# Minibinder edits against a cyanobacterial FeS cluster biogenesis protein

## Target and site

The target was an FeS cluster biogenesis domain-containing protein from Cyanobacteriota, possibly a single domain of it.

Target sequence: MIQLSSAAANEIERLKSKQQASHIFFRLAVKSGGCSGLYYDMSFDEAAKLGDRVVTTNGLQVVIDAESQKYVNGLTVDYSEDLMGGGFRFQNPQASVSCGCGNSFSTAKE

Starting minibinder: GPEEVKRIVLDKDWVATYYPDPLSKDPDEYILQIQYFDPKKGRIIIWHFPVERVSAEEAFKLALEFLEKIKKEQQ

Predicted structure:
Amino acid sequence: MIQLSSAAANEIERLKSKQQASHIFFRLAVKSGGCSGLYYDMSFDEAAKLGDRVVTTNGLQVVIDAESQKYVNGLTVDYSEDLMGGGFRFQNPQASVSCGCGNSFSTAKE
Amino acid sequence: GPEEVKRIVLDKDWVATYYPDPLSKDPDEYILQIQYFDPKKGRIIIWHFPVERVSAEEAFKLALEFLEKIKKEQQ
């Protein structure tokens, strides 16, 4: 399923500690964005949804809604600090699909 | 290396990151990533675009074009 690096888990915990709500959990949604391929929505949520799955990785519980579960197999999430701040980086085997619109993507031969 | 990873602030709370695709063996396959951060909610949205390697200036232009598309889709 999904794997978080220790750096990613630590940053998510840091962000969680800054929330002013109790009983929150980390939710990752992964959605199709048409020509953009996949996009990732990382949020803190107070309410479970029917069909949610919980995965524990590096001591962090990640809640994944039913629609996102098909996109997270083999997903790894890292966090890197660069000179101008940090960012999450995603490596997702499910995101190798090229865009068919012919814009700024490299298209794979069929 | 650090010269192959580029982080570009596009707007308040919007950042692009440009780096070689770690899942590709082709050195000309890159990722252009656009991130939105909502500091009040701690919510992060990340768009992930596979692209061919280009100059840093062209990567910045691509990031602005993708940002415009994202903003139109989010309306």

The site centered on the target strand carrying Tyr40 and Met42, which paired with binder strand 4, and extended to target Phe88, Phe90 and nearby loops. All structures were computed, so every binding effect is a prediction rather than a measurement. Each mutant was made from the reference, the best design so far, and replaced it only if predicted to bind better.

## Strands 1 and 4

R7H replaced a strand 1 arginine that hydrogen-bonded to the backbone of target Met84 and Gly86 and lay against Met84 and Gly85. Predicted binding was essentially unchanged. The pose shifted and His7 hydrogen-bonded to target Asp82, perhaps trading one polar attachment for another.

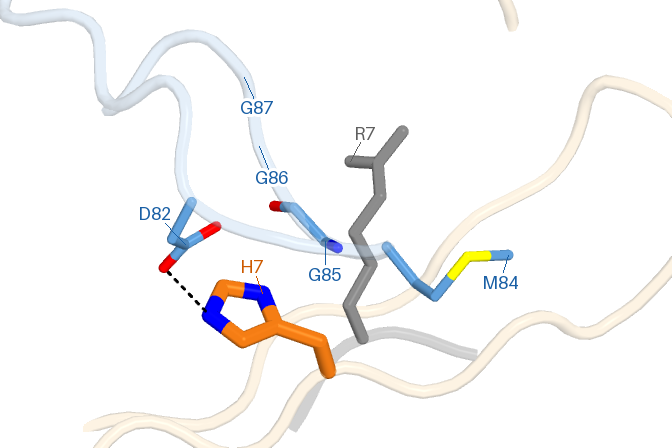
R7H near target Asp82, Met84 and Gly86, with the old side chain gray, the new one orange and target residues blue. These views use one predicted model apiece and draw its polar contacts as dashes; the description keeps to bonds found in a majority of the models.

W47F shrank a strand 4 aromatic resting on target Tyr39. The mutant was predicted to bind about as well. Phe47 kept the contact, suggesting that one ring sufficed; new hydrogen bonds elsewhere, to the backbone of target Phe90, brought no net gain.

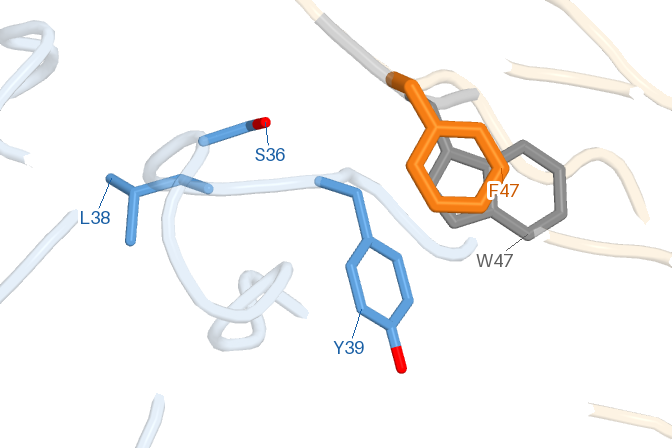
W47F beside target Leu38 and Tyr39.

G42L added a side chain in strand 4, where glycine only grazed target Gln19, Met42 and Phe44. This mutant was predicted to bind better and became the reference. Leu42 packed against target Lys18 and Gln19, probably covering their aliphatic portions. Binder Leu32 also gained contact with target Phe105, and binder Phe49 with target Gly37.

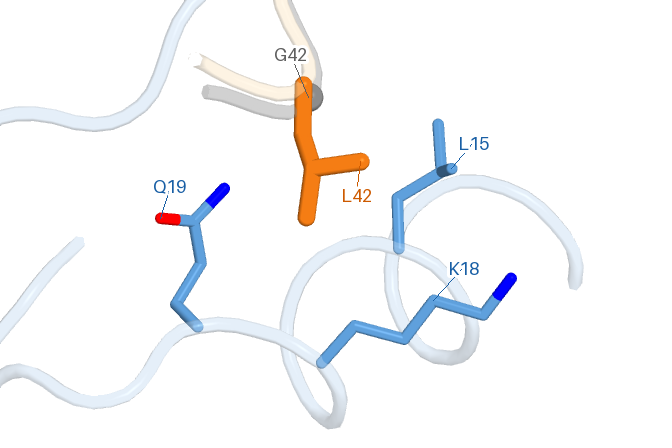
G42L with target Leu15, Lys18 and Gln19.

V5L/R43M changed a loop valine with little hold on target Leu83 and Arg89, and a strand 4 arginine salt-bridged to target Asp41. The pair was predicted to bind far worse. No reliable pose emerged. Removing the charge pair was a plausible cause, but neither edit was tested alone.

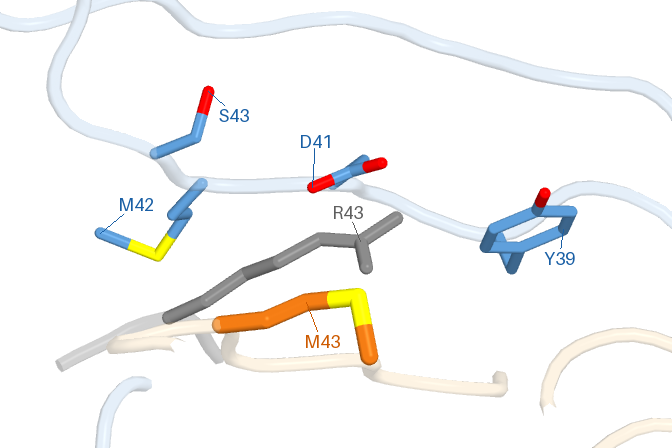
R43M near target Asp41 and Ser43.

## The loop at position 23 and the paired strand

L23F enlarged a loop leucine lying on target Gln91, Asn92 and Pro93. The prediction was for worse binding. Phe23 no longer reached Asn92, and binder Phe49 left target Gly37, so the ring may have fitted less well in this setting.

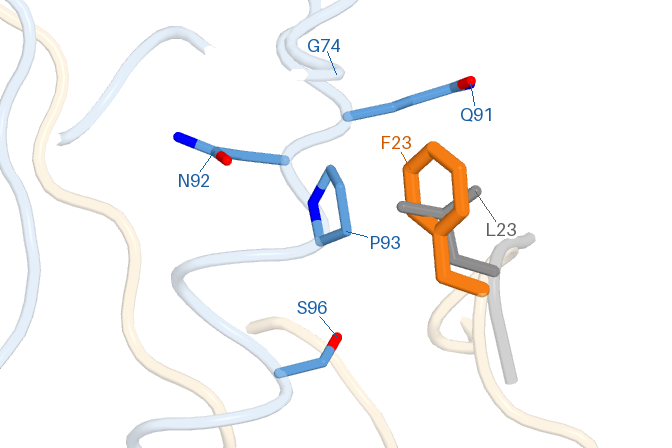
L23F against target Gln91, Asn92 and Pro93.

F49S/P50Y altered two strand 4 neighbors: Phe49 packed on target Ser36, Gly37 and Phe105, while Pro50 skimmed Ser36 and Gly37. Predicted binding held level. In a shifted pose, Ser49 made little contact and Tyr50 met target Val97 and Phe105, so the new ring may have substituted for the old.

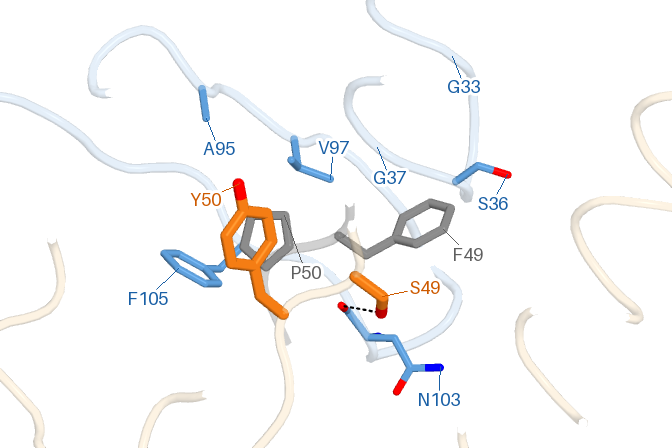
F49S/P50Y among target Ser36, Gly37, Val97 and Phe105.

L32Y/I44L/I46W changed the strand 3 leucine on target Phe105 and both isoleucines of the paired strand. Binder Ile44 shared backbone hydrogen bonding with target Met42 and packed on Met42 and Phe88; binder Ile46 paired with target Tyr40 and packed on Tyr40 and Phe90. Far worse binding was predicted, and the complex could not be modeled with confidence. Losing strand-favoring β-branched residues or adding bulk could have been responsible, though the edits were not separated.

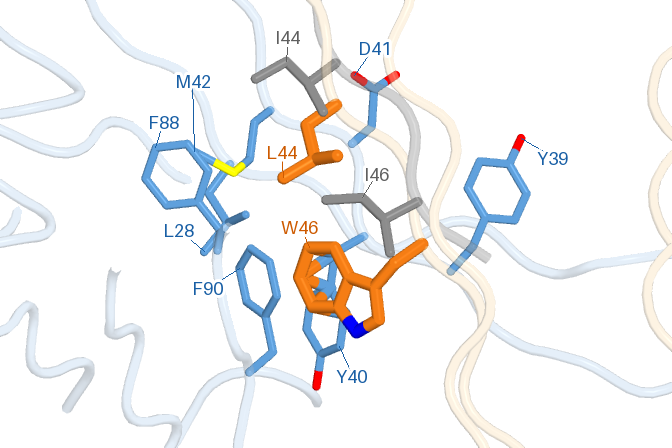
I44L/I46W with target Tyr40, Met42, Phe88 and Phe90.

L42D/I44T put polar groups in place of the leucine on target Lys18 and Gln19 and the isoleucine on target Met42 and Phe88. This mutant was predicted to bind far worse. Asp42 made only glancing contacts, forming no salt bridge with Lys18. Thr44 kept the backbone pairing but lost the packing, suggesting that pairing alone could not replace nonpolar contact at these positions.

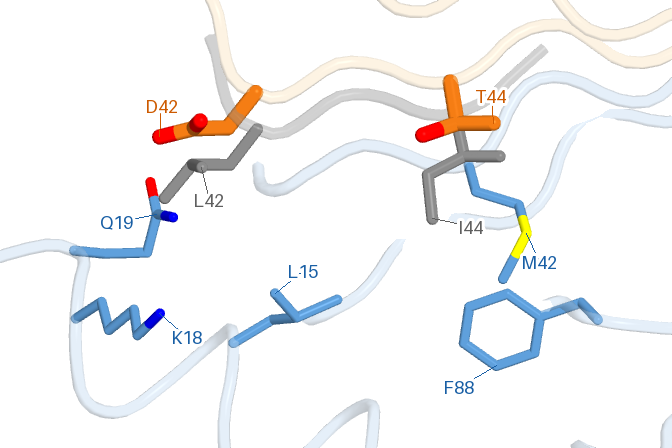
L42D/I44T near target Lys18, Gln19, Met42 and Phe88.

## Strand 3 and the region around target Phe105

Q35H/E52M changed a strand 3 glutamine that brushed target Gly87 and Phe88, and a strand 4 glutamate without a steady partner in the reference. It was predicted to bind worse. His35 and Met52 only grazed target Phe88 and Phe105, respectively. Binder His48 lost a hydrogen bond to the backbone of target Phe90, but the contacts gave no clear explanation.

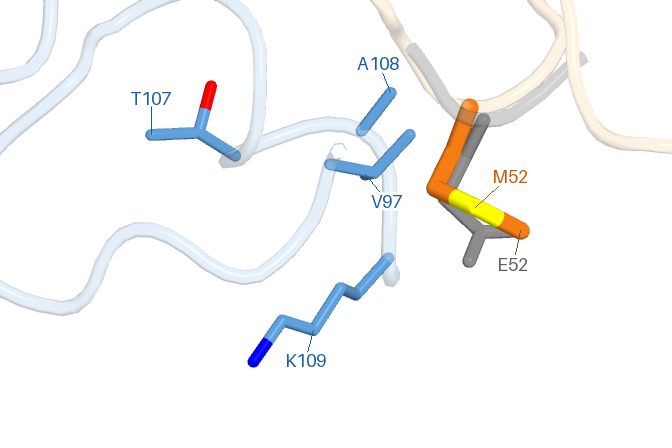
E52M near target Val97, Thr107 and Ala108.

L62M replaced a helix leucine touching target Phe105. No real change in binding was predicted. Met62 held no steady contact, implying that the leucine's contact contributed little.

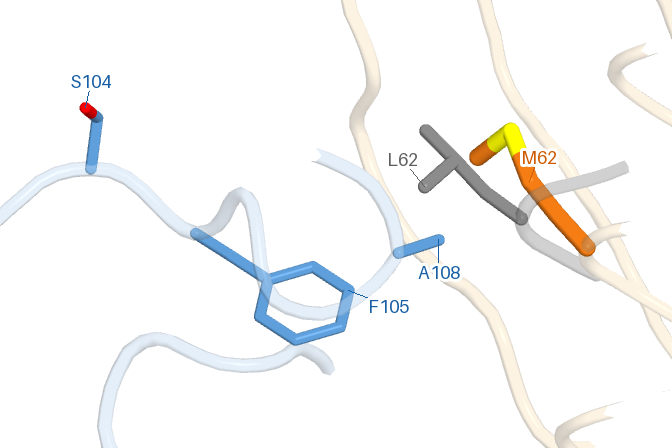
L62M beside target Ser104 and Phe105.

Y19G/F66L removed a strand 2 tyrosine in light contact with target Arg89 and Phe90, and a helix phenylalanine on target Phe105. The mutant was predicted to bind worse. The pose moved, and binder positions 32, 49 and 66 all lost their packing on Phe105. That loss, or a strand loosened by glycine, may have been the cause.

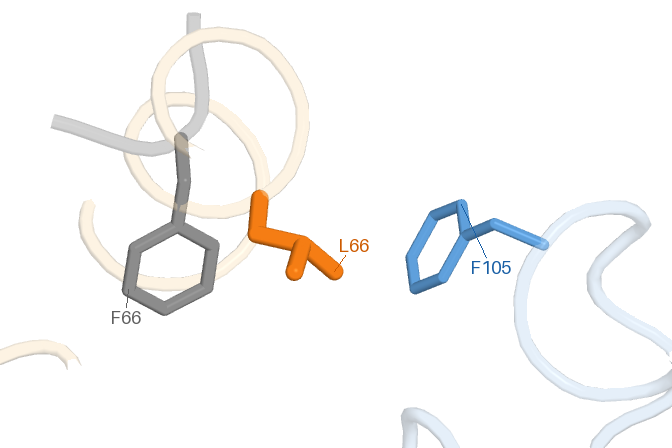
F66L beside target Phe105.

## Strands 2 and 4 and the flanking contacts

T17L/L23F/H48P combined edits to a strand 2 threonine with no steady contact, the leucine on target Gln91 to Pro93, and a strand 4 histidine. His48 paired with target Leu38, packed on target Tyr40 and hydrogen-bonded to the backbone of target Phe90. The combination was predicted to bind better, and all three edits were carried forward. In a shifted pose, Pro48 gave up those hydrogen bonds but packed on target Tyr40 and Phe105. Leu17 brushed target Gly87, and Phe23 lay on target Gln91 and Asn92. Since L23F alone had been unfavorable, the gain probably arose from the other edits or from the combination.

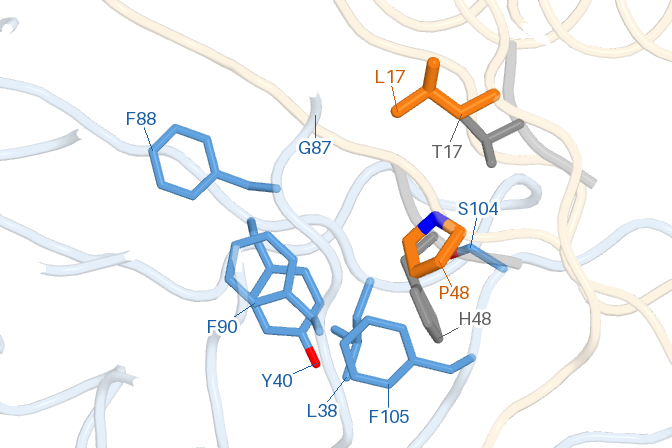
T17L/H48P with target Leu38, Tyr40, Gly87 and Phe105.

P22K replaced a loop proline resting on target Gln91. Predicted binding stayed about the same, and the edit was not kept. Lys22 hydrogen-bonded to target Thr76 and Gln91, but binder Lys69 lost its hold on target Cys35 and Gly102, possibly canceling the benefit.

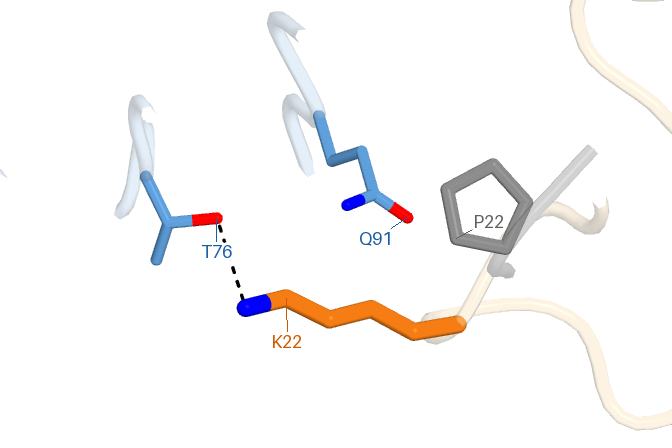
P22K with target Thr76 and Gln91.

P22K/I45L joined that edit to one at the strand 4 isoleucine on target Tyr39. The pair was predicted to bind better and became the reference. Lys22 made the same bonds, Leu45 packed on target Asp41, and this time binder Lys69 kept its contacts. Comparison with P22K alone pointed to I45L as the deciding edit, at least alongside Lys22.

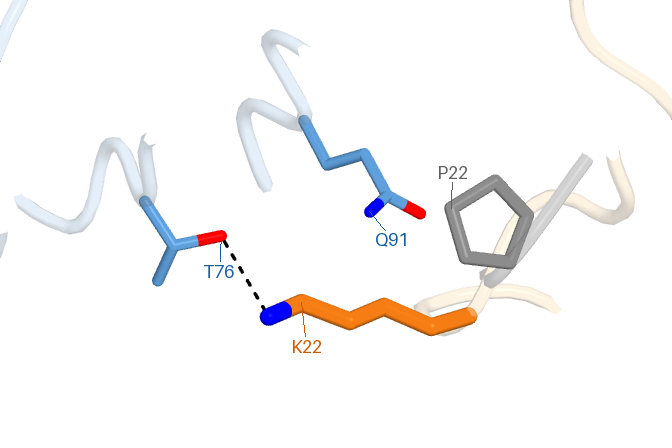
P22K, from the double mutant, beside target Thr76 and Gln91.

L42F enlarged the leucine that now touched target Lys18, Gln19 and Phe44. It was predicted to bind neither better nor worse. Phe42 met the same residues, suggesting that leucine already covered the available surface.

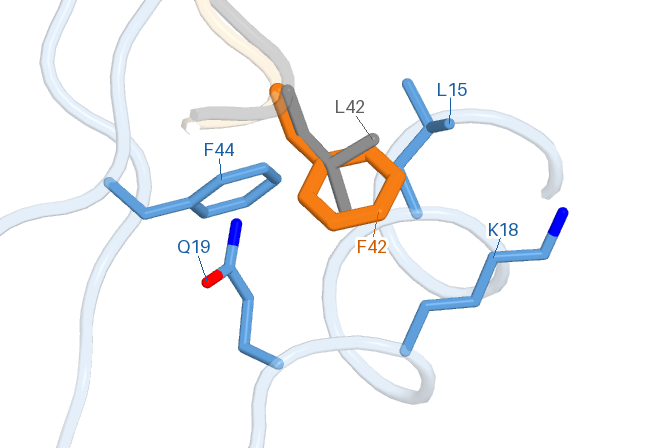
L42F against target Lys18, Gln19 and Phe44.

K22L/Q33F/K69N replaced three hydrogen-bonding residues: Lys22 bonded to target Thr76 and Gln91, Gln33 to the backbone of target Phe88 and Phe90, and helix residue Lys69 to the backbone of target Cys35. The mutant was predicted to bind far worse. Leu22 packed on target Gln91 and Phe33 on target Arg89 and Phe90, while Asn69 merely grazed target Asn103. The lost hydrogen bonds probably mattered, though their individual shares were unresolved.

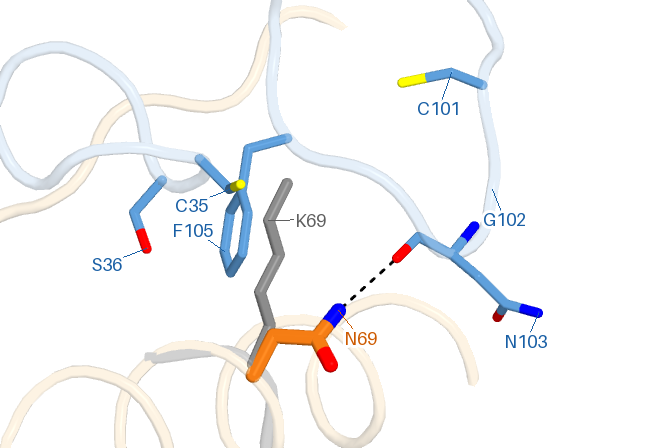
K69N near target Cys35, Ser36 and Asn103.

## What the target wants from a binder

The best design carried T17L/P22K/L23F/G42L/I45L/H48P. It had a confidently modeled interface and was predicted to bind far better than the start.

Final sequence: GPEEVKRIVLDKDWVALYYPDKFSKDPDEYILQIQYFDPKKLRILIWPFPVERVSAEEAFKLALEFLEKIKKEQQ

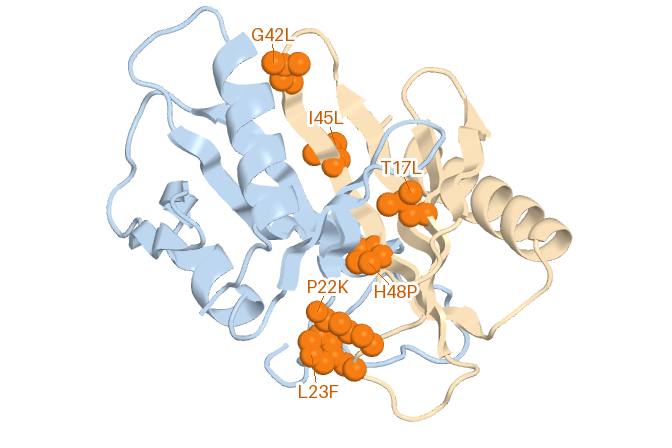
The final complex, with the target pale blue, the binder pale orange and side chains differing from the start as orange spheres.

The predictions favored a binder strand paired with target Tyr40 and Met42, with isoleucines at binder positions 44 and 46 covering those residues and target Phe88 and Phe90. Binder position 42 suited leucine or phenylalanine against target Lys18 and Gln19, and position 47 accepted either tryptophan or phenylalanine on target Tyr39. Leu45 and Pro48 were favored in the combinations tested.

Around this core, the predictions supported keeping binder Arg43 opposite target Asp41, and hydrogen-bond donors at binder positions 22, 33 and 69, facing target Thr76, the Phe88 and Phe90 backbone, and Cys35. They argued against making binder positions 42 and 44 polar together, adding bulk at 32 and 46 while changing 44, or removing those donors together. These cautions came from combined edits, so they did not establish the cost of any single change.